# Side-chain substitutions in a minibinder against a Shewanella algae lipoprotein

The starting design was a 63-residue minibinder with an N-terminal loop and three helices, modelled against a J517_1871 family lipoprotein from Shewanella algae, possibly a single domain of it. All structures and effects described here were computed, with predicted interfaces assessed in place of measurements.

Target sequence: MMKKVLLLLLVVFSYGCKSPLDDILDNKFSLIKPTTPEREYVGVWTGSSGPYLLTINVNSNGYGYYCSSWNERNYLGKIKYYNKSIFFQDGTSIKLSINNNSVIGTDNYSKKDIYFVHDNELIEASPYCSKHIK

Starting design: QLRRANDGYSDEDYERMYEAGKRVLRRYFGYEDDSSEDNIRLIHQIVRAFAIEPALYALALAQ

Predicted complex (target, then binder):
């Protein structure tokens, strides 16, 4: 069965590391207690990941929101900052780092980078995300 | 506006991944309604998994 084959592959690939589907299926987001972000991470940040334009709003208390757009497809969710990582409501996460006063998010699964620009004015965010991100 | 990151996939590839992601949602996660906000979010995360793990996408297409 396709479900068993997919699950078996996920188990094999997740030995020693996690796939995004593992974290989606066993979503721990509700258990995360946010930590206080370093000042450099606070605020609104916009970057691209594949075709998705991602905007995150990181509050000084470690809670926040994200919004992502791909053409006419838009979706919103919550984020939590924990120990230099952003955890998304879907259970996945990225690791944050600083590069020349900019924020880089590193995908914990593919290790590819998202280069964020500071976007408190919501100029770089998609039209949908500019209106709807909290 | 920020430039789209080059990951070797076209817009058409992502459209096909999205349609495959909807099928995965329906057939293998047991959800029938792909219009709810939670299910839309899940479809996009399945698409992200396909883009990261081409073998997973290939298996989804073989169905």
């Amino acid at each position: 069965m396709m479900k068993k084959v997919l699950l078996l592959l996920l188990v094999v690939f997740s030995y020693g590391c996690k796939s995004p589907l593992d974290d989606i299926l066993d979503n721990k987001f509700s258990l995360i207690k946010p930590t206080t972000p370093e000042r450099e991470y606070v605020g609104v940040w916009t970057g691209s990941s594949g075709p998705y334009l991602l905007t995150i709003n990181v509050n000084s208390n470690g809670y926040g929101y994200y919004c992502s757009s791909w053409n006419e497809r838009n979706y919103l969710g919550k984020i939590k900052y924990y120990n230099k990582s952003i955890f998304f409501q879907d259970g996945t996460s990225i690791k944050l780092s600083i590069n020349n006063n900019s924020v880089i998010g590193t995908d914990n699964y593919s290790k590819k980078d998202i280069y964020f620009v500071h976007d408190n004015e919501l100029i770089e965010a998609s039209p949908y995300c500019s209106k709807h991100i909290k | 506006q920020l430039r789209r990151a080059n990951d070797g996939y076209s817009d058409e590839d992502y459209e096909r991944m999205y349609e495959a992601g909807k099928r995965v949602l329906r057939r293998y996660f047991g959800y029938e309604d792909d219009s709810s906000e939670d299910n839309i979010r899940l479809i996009h995360q399945i698409v992200r998994a396909f883009a990261i793990e081409p073998a997973l996408y290939a298996l989804a297409l073989a169905q």

The binder's N-terminal loop lay along the target's strands and Gly50–Pro51 loop, while helix 1 met target Trp70 and Arg73. Helix 2 ran from target Tyr75 to Pro20 and Tyr109, and helix 3 touched leucines near the target's N-terminus. Each mutant was compared with the parent sequence, the best design at that point.

## 1. R4F and A49E

The R4F/A49E mutant underperformed in silico. In the binder's loop, Phe4 only grazed target Gly50 and Pro51, where arginine had packed. On helix 2, Glu49 kept alanine's contact with target Pro20, reached Leu21 and hydrogen-bonded to Ser19. Placing a carboxylate beside nonpolar residues may have cost more than that bond returned.

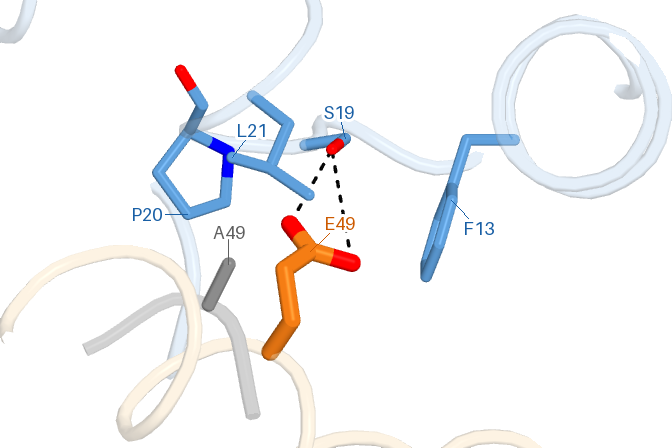
A49E beside target Ser19, Pro20 and Leu21, with the old side chain gray, the new one orange and target residues blue. Each close-up shows one of several predicted models, with close polar atoms joined by dashes; the text goes by what most predictions agree on, which may be fewer bonds.

## 2. R4F and L59F

Pairing R4F with L59F was favored by the calculation. Binder Phe4 retained only target Pro51, while position 59 on helix 3 exchanged target Leu6 and Leu9 for Leu10. An aromatic ring plausibly suited this hydrophobic stretch, although neither substitution was tested alone. Both entered the parent sequence.

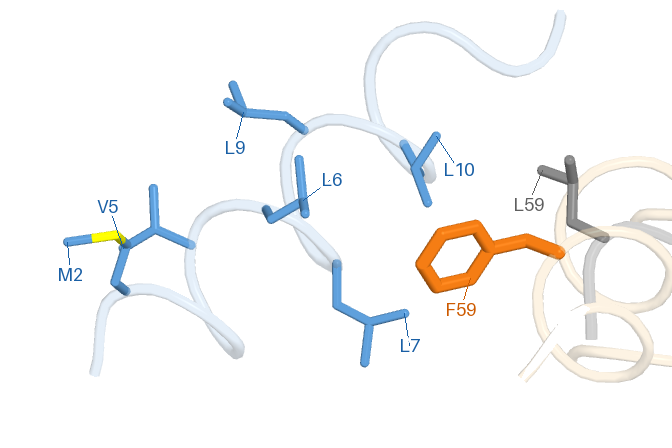
L59F near target Leu6, Leu9 and Leu10.

## 3. F4R and E53N

The calculation disfavored F4R combined with E53N. The restored binder Arg4 rested on target Pro51, as phenylalanine had. In the loop after helix 2, Glu53 had packed against and hydrogen-bonded to target Ser19, whereas the shorter, neutral Asn53 bonded to Ser14 instead, perhaps a poorer exchange.

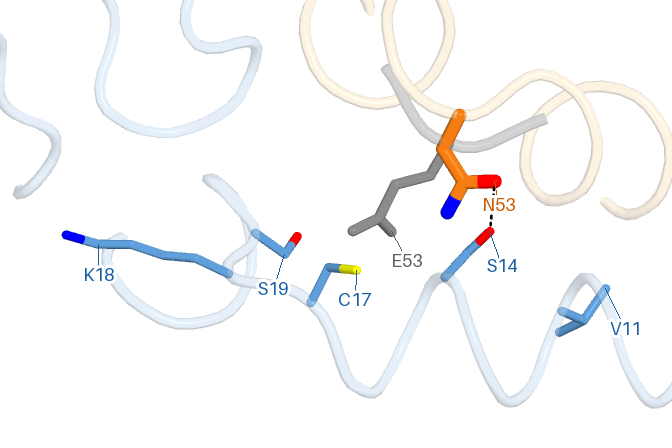
E53N with target Ser14 and Ser19.

## 4. Y14R and Q45G

With Y14R and Q45G, the design underperformed in silico. On helix 1, Arg14 kept target Trp70 but lost the tyrosine's contact with Pro51. On helix 2, Gly45 gave up glutamine's hydrogen bond to target Asp90 and most of its packing on Ile24. Glycine also tends to destabilize helices, so either substitution could have contributed.

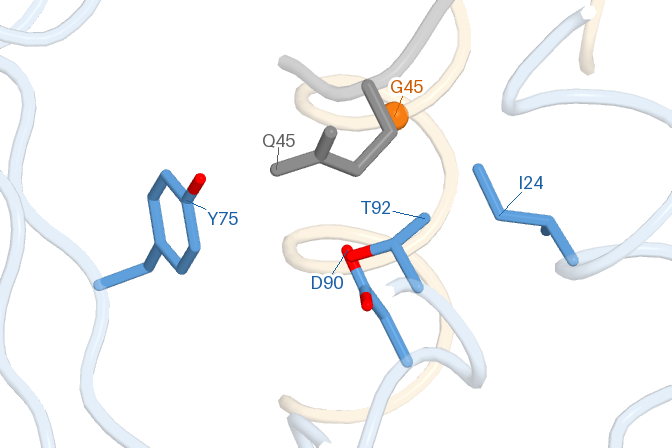
Q45G near target Ile24 and Asp90.

## 5. Q1H and R41Y

The Q1H/R41Y mutant was strongly disfavored and could not be placed reliably on the target. Binder Gln1 had made no lasting contact, whereas Arg41 on helix 2 had packed on target Tyr75 and hydrogen-bonded to the Leu76 backbone. Replacing that long, flexible donor with a ring was the likelier cause.

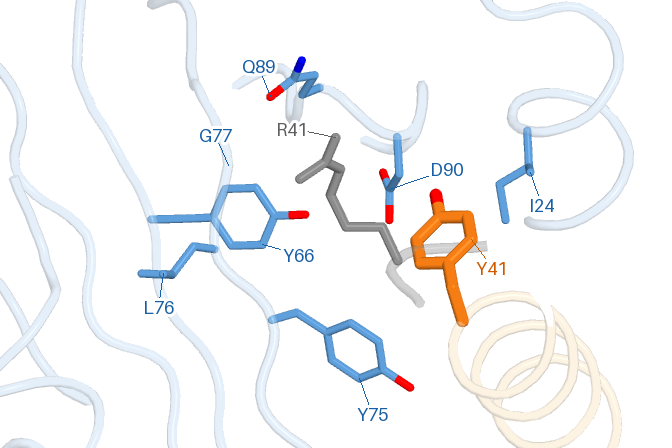
R41Y near target Tyr75 and Leu76.

## 6. A49L and I52S

Together, A49L and I52S underperformed by a wide margin in silico, and the binder shifted on the target. Both helix 2 positions lost target Pro20: Leu49 found no stable partner, and Ser52 also lost Tyr109, keeping only Ser110. Added bulk at one position or polarity at the other may have unseated the helix.

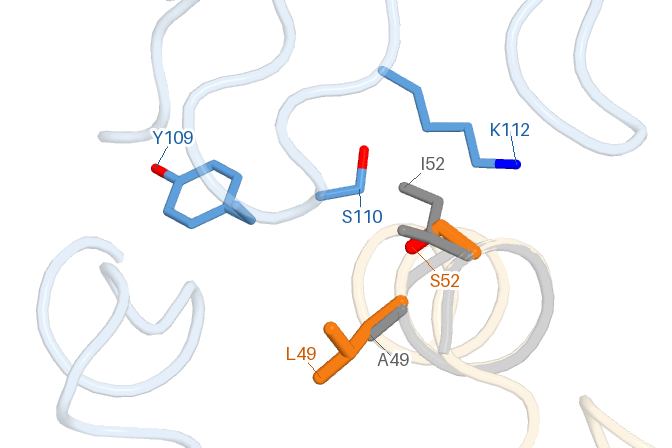
I52S and A49L, with the old binder laid onto the new pose, near target Tyr109 and Ser110.

## 7. E15W and F59W

The calculation heavily disfavored E15W with F59W and returned no dependable binding arrangement. Binder Glu15 on helix 1 had packed on target Trp70 and formed a salt bridge with Arg73, while Phe59 had touched target Leu10. Tryptophan could not supply the salt bridge, though its bulk at either position may also have mattered.

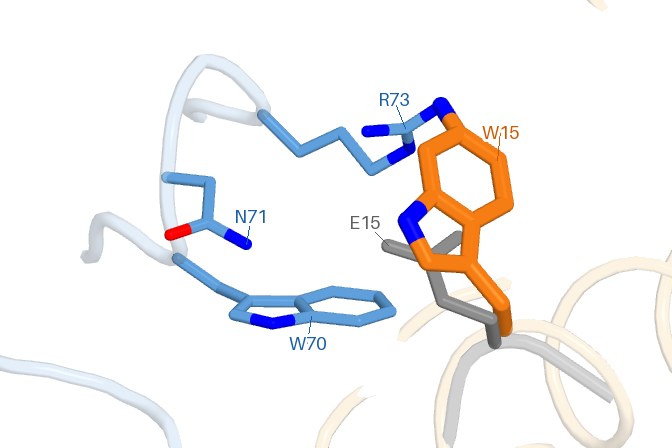
E15W near target Trp70 and Arg73.

## 8. F4R and I52A

The F4R/I52A mutant outperformed the parent sequence in silico. Binder Arg4 moved from phenylalanine's site on target Pro51 to Ser48 and Gly50, hydrogen-bonding to the Gly50 backbone. Ala52 released target Pro20 but kept Tyr109 and Ser110, suggesting that a methyl group sufficed there. Both substitutions were carried forward, leaving I52A and L59F as the differences from the start.

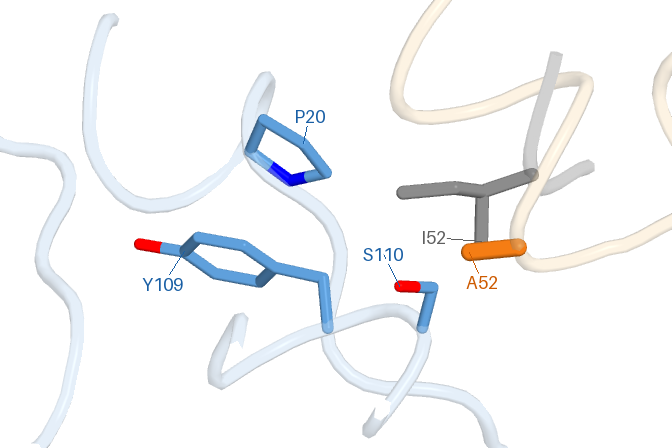
I52A with target Pro20, Tyr109 and Ser110.

## 9. E37I and A55S

Introducing E37I and A55S was strongly disfavored by the calculation. On helix 2, Ile37 still packed on target Tyr75, but its hydrocarbon side chain could not reproduce glutamate's hydrogen bond to the Leu76 backbone. On helix 3, the more polar Ser55 lost alanine's contact with target Tyr15. Either loss could have been responsible.

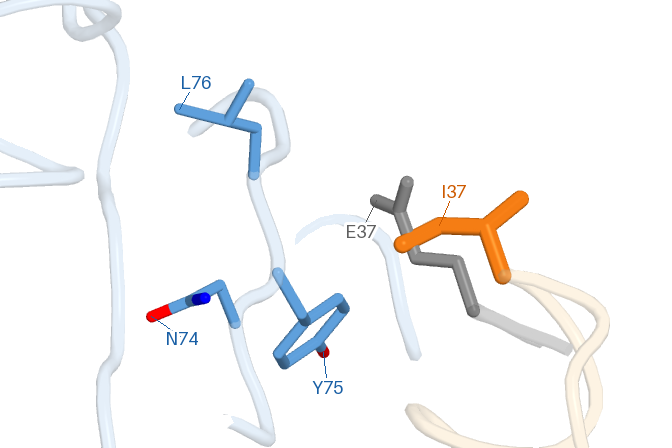
E37I beside target Tyr75 and Leu76.

## 10. E37Q and F59I

E37Q with F59I performed about as well in silico as the parent sequence, which was retained. Binder Gln37 preserved the contacts with target Tyr75 and the Leu76 backbone, adding packing on Asn74 and a hydrogen bond to Tyr128. Hydrogen bonding therefore seemed more relevant here than charge. At binder position 59, neither phenylalanine nor isoleucine now touched the target consistently.

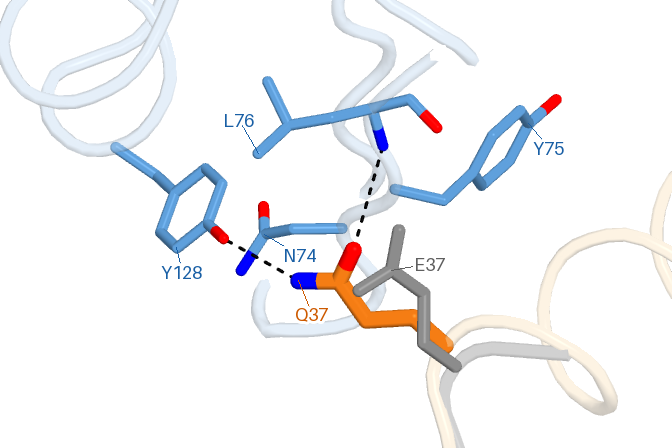
E37Q with target Asn74, Tyr75, Leu76 and Tyr128.

## 11. E15F

On its own, E15F underperformed severely in silico. Binder Phe15 still packed on target Trp70, but glutamate's salt bridge to Arg73 and hydrogen bond to Asn71 disappeared, and contacts in the binder's N-terminal loop were also lost. Aromatic packing apparently could not replace the carboxylate's interactions.

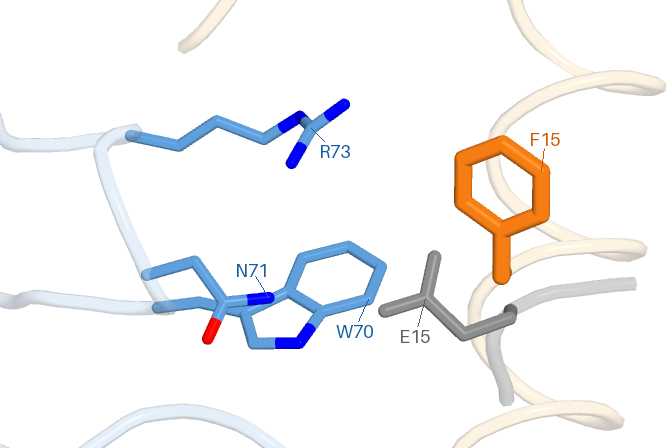
E15F with target Trp70, Asn71 and Arg73.

## 12. H44S

The calculation favored the single substitution H44S, which joined the parent sequence. On helix 2, histidine had packed on target Tyr52 and Tyr75 and hydrogen-bonded to Tyr75. Serine kept both packing partners and bonded to Tyr52 instead, while binder Arg3 gained a hydrogen bond to target Tyr115. A small hydroxyl side chain probably fitted more easily against these rings.

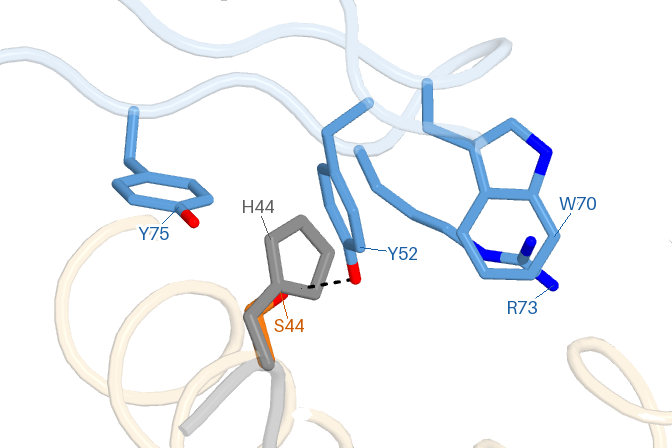
H44S beside target Tyr52 and Tyr75.

## 13. A5R and E15D

The A5R/E15D mutant was markedly disfavored by the calculation. Binder Ala5 had only brushed target Asp113 and Tyr115; Arg5 packed on target Gly50 and Pro51 and took over the Gly50 backbone bond from binder Arg4. Asp15 kept the salt bridge to target Arg73 but lost Trp70. Glutamate's extra methylene may therefore matter, although the loop rearrangement was an equally possible cause.

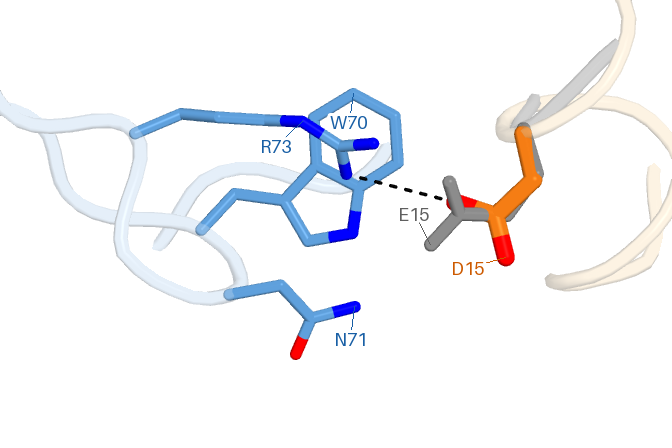
E15D with target Trp70 and Arg73.

## 14. A49L and A52S

Combining A49L with A52S produced a mutant that greatly underperformed in silico. Binder Leu49 kept target Pro20 and Leu21 and added Leu10, while Ser52 lost target Tyr109 and several N-terminal loop contacts vanished. This pair of residues had also fared badly in mutant 6, and their effects remained inseparable.

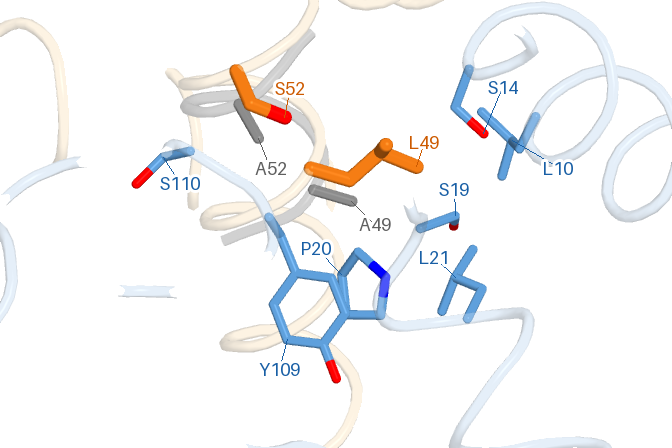
A49L and A52S near target Leu10, Pro20, Leu21, Tyr109 and Ser110.

## 15. A5G and I40L

The calculation strongly disfavored A5G together with I40L. Binder Gly5 was as peripheral as alanine, and Leu40 on helix 2 packed on target Arg73 as isoleucine had. These local contacts did not explain the result. Elsewhere, binder Ser44 switched its hydrogen bond from target Tyr52 to Tyr75, and the N-terminal loop lost some packing, possibly through glycine's flexibility.

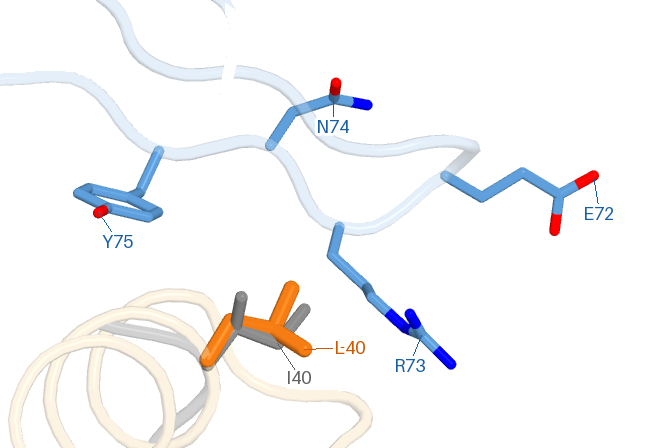
I40L beside target Arg73 and Tyr75.

## 16. A52Y

A52Y alone underperformed in silico. The binder's new tyrosine retained target Tyr109 and Ser110 and hydrogen-bonded to the Lys18 backbone. However, binder Arg3 and Gln45 lost their hydrogen bonds to target Tyr115 and Tyr75, respectively, suggesting that the large ring was accommodated at the expense of the wider interface.

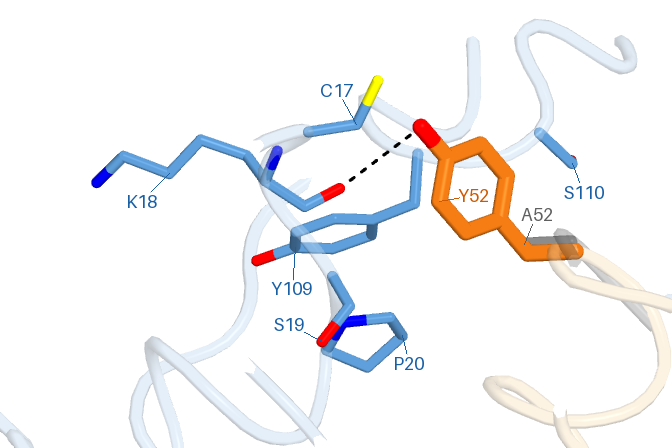
A52Y with target Lys18, Tyr109 and Ser110.

## 17. Y28E and I40N

Y28E with I40N was disfavored by a large margin in the calculation. On helix 1, Glu28 lost tyrosine's marginal contact with target Lys3, while binder Asn40 still packed on target Arg73. Asparagine is a poorer helix former than isoleucine, and the N-terminal loop again shed contacts, but the cause remained uncertain.

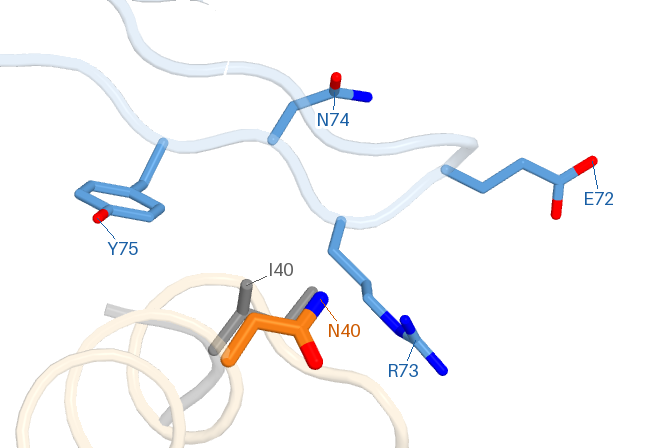
I40N beside target Arg73.

## 18. R27Y and I40L

The R27Y/I40L mutant underperformed sharply in silico. On helix 1, Tyr27 grazed target Met2, where arginine had lacked a steady partner. Binder Leu40 kept target Arg73, but Ser44 again switched from target Tyr52 to Tyr75, and binder Gln45 lost its bond to Tyr75. The recurrence hinted that isoleucine's branched shape helped position helix 2.

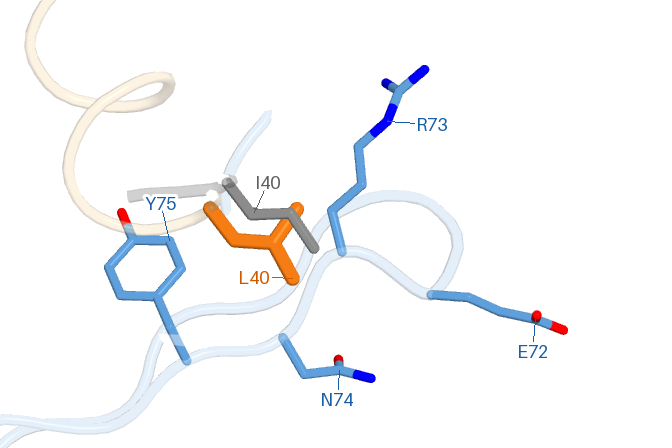
I40L near target Arg73 and Tyr75.

## The resulting design

The best design was mutant 12, carrying H44S, I52A and L59F. It far outperformed the starting design in silico, and its interface was predicted with confidence.

Final sequence: QLRRANDGYSDEDYERMYEAGKRVLRRYFGYEDDSSEDNIRLISQIVRAFAAEPALYAFALAQ

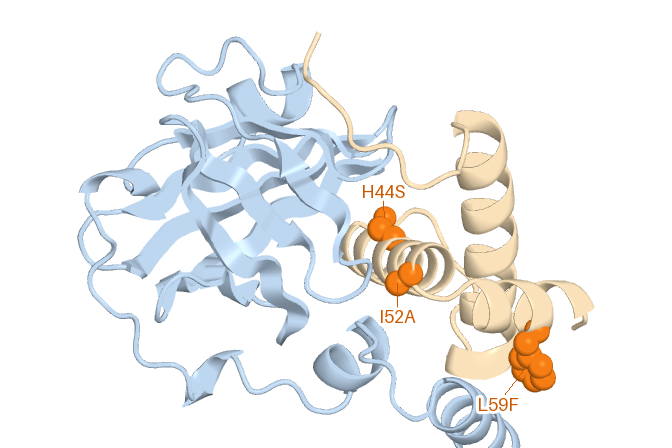
The whole final complex, with the target pale blue, the binder pale orange and side chains differing from the start shown as orange spheres.

## What the predictions favored

Helix 2 carried much of the interface. The predictions favored a small hydroxyl at binder position 44, against target Tyr52 and Tyr75, and alanines at 49 and 52, facing target Pro20/Leu21 and Tyr109/Ser110. The better designs kept Ile40 and Gln45, with long hydrogen-bonding side chains at 37 and 41 reaching the target's Leu76 backbone. Binder Arg48, never varied, formed a salt bridge with target Asp107.

On helix 1, the predictions favored glutamate at 15, which reached both target Trp70 and Arg73, with binder Tyr14 and Tyr18 packing nearby. In the loop, Leu2 and Arg3, both untested, lay on the target's strands, while Arg4 bonded to the Gly50 backbone. Position 59 ended without a steady contact and appeared to tolerate isoleucine.

The clearest substitutions to avoid, each tested alone, were phenylalanine at binder position 15 and tyrosine at 52. Paired substitutions also cautioned against enlarging Ala49, replacing Ile40 or removing the backbone hydrogen bonds at 37 and 41. A new local contact was no guarantee of better predicted binding, particularly when contacts elsewhere were lost.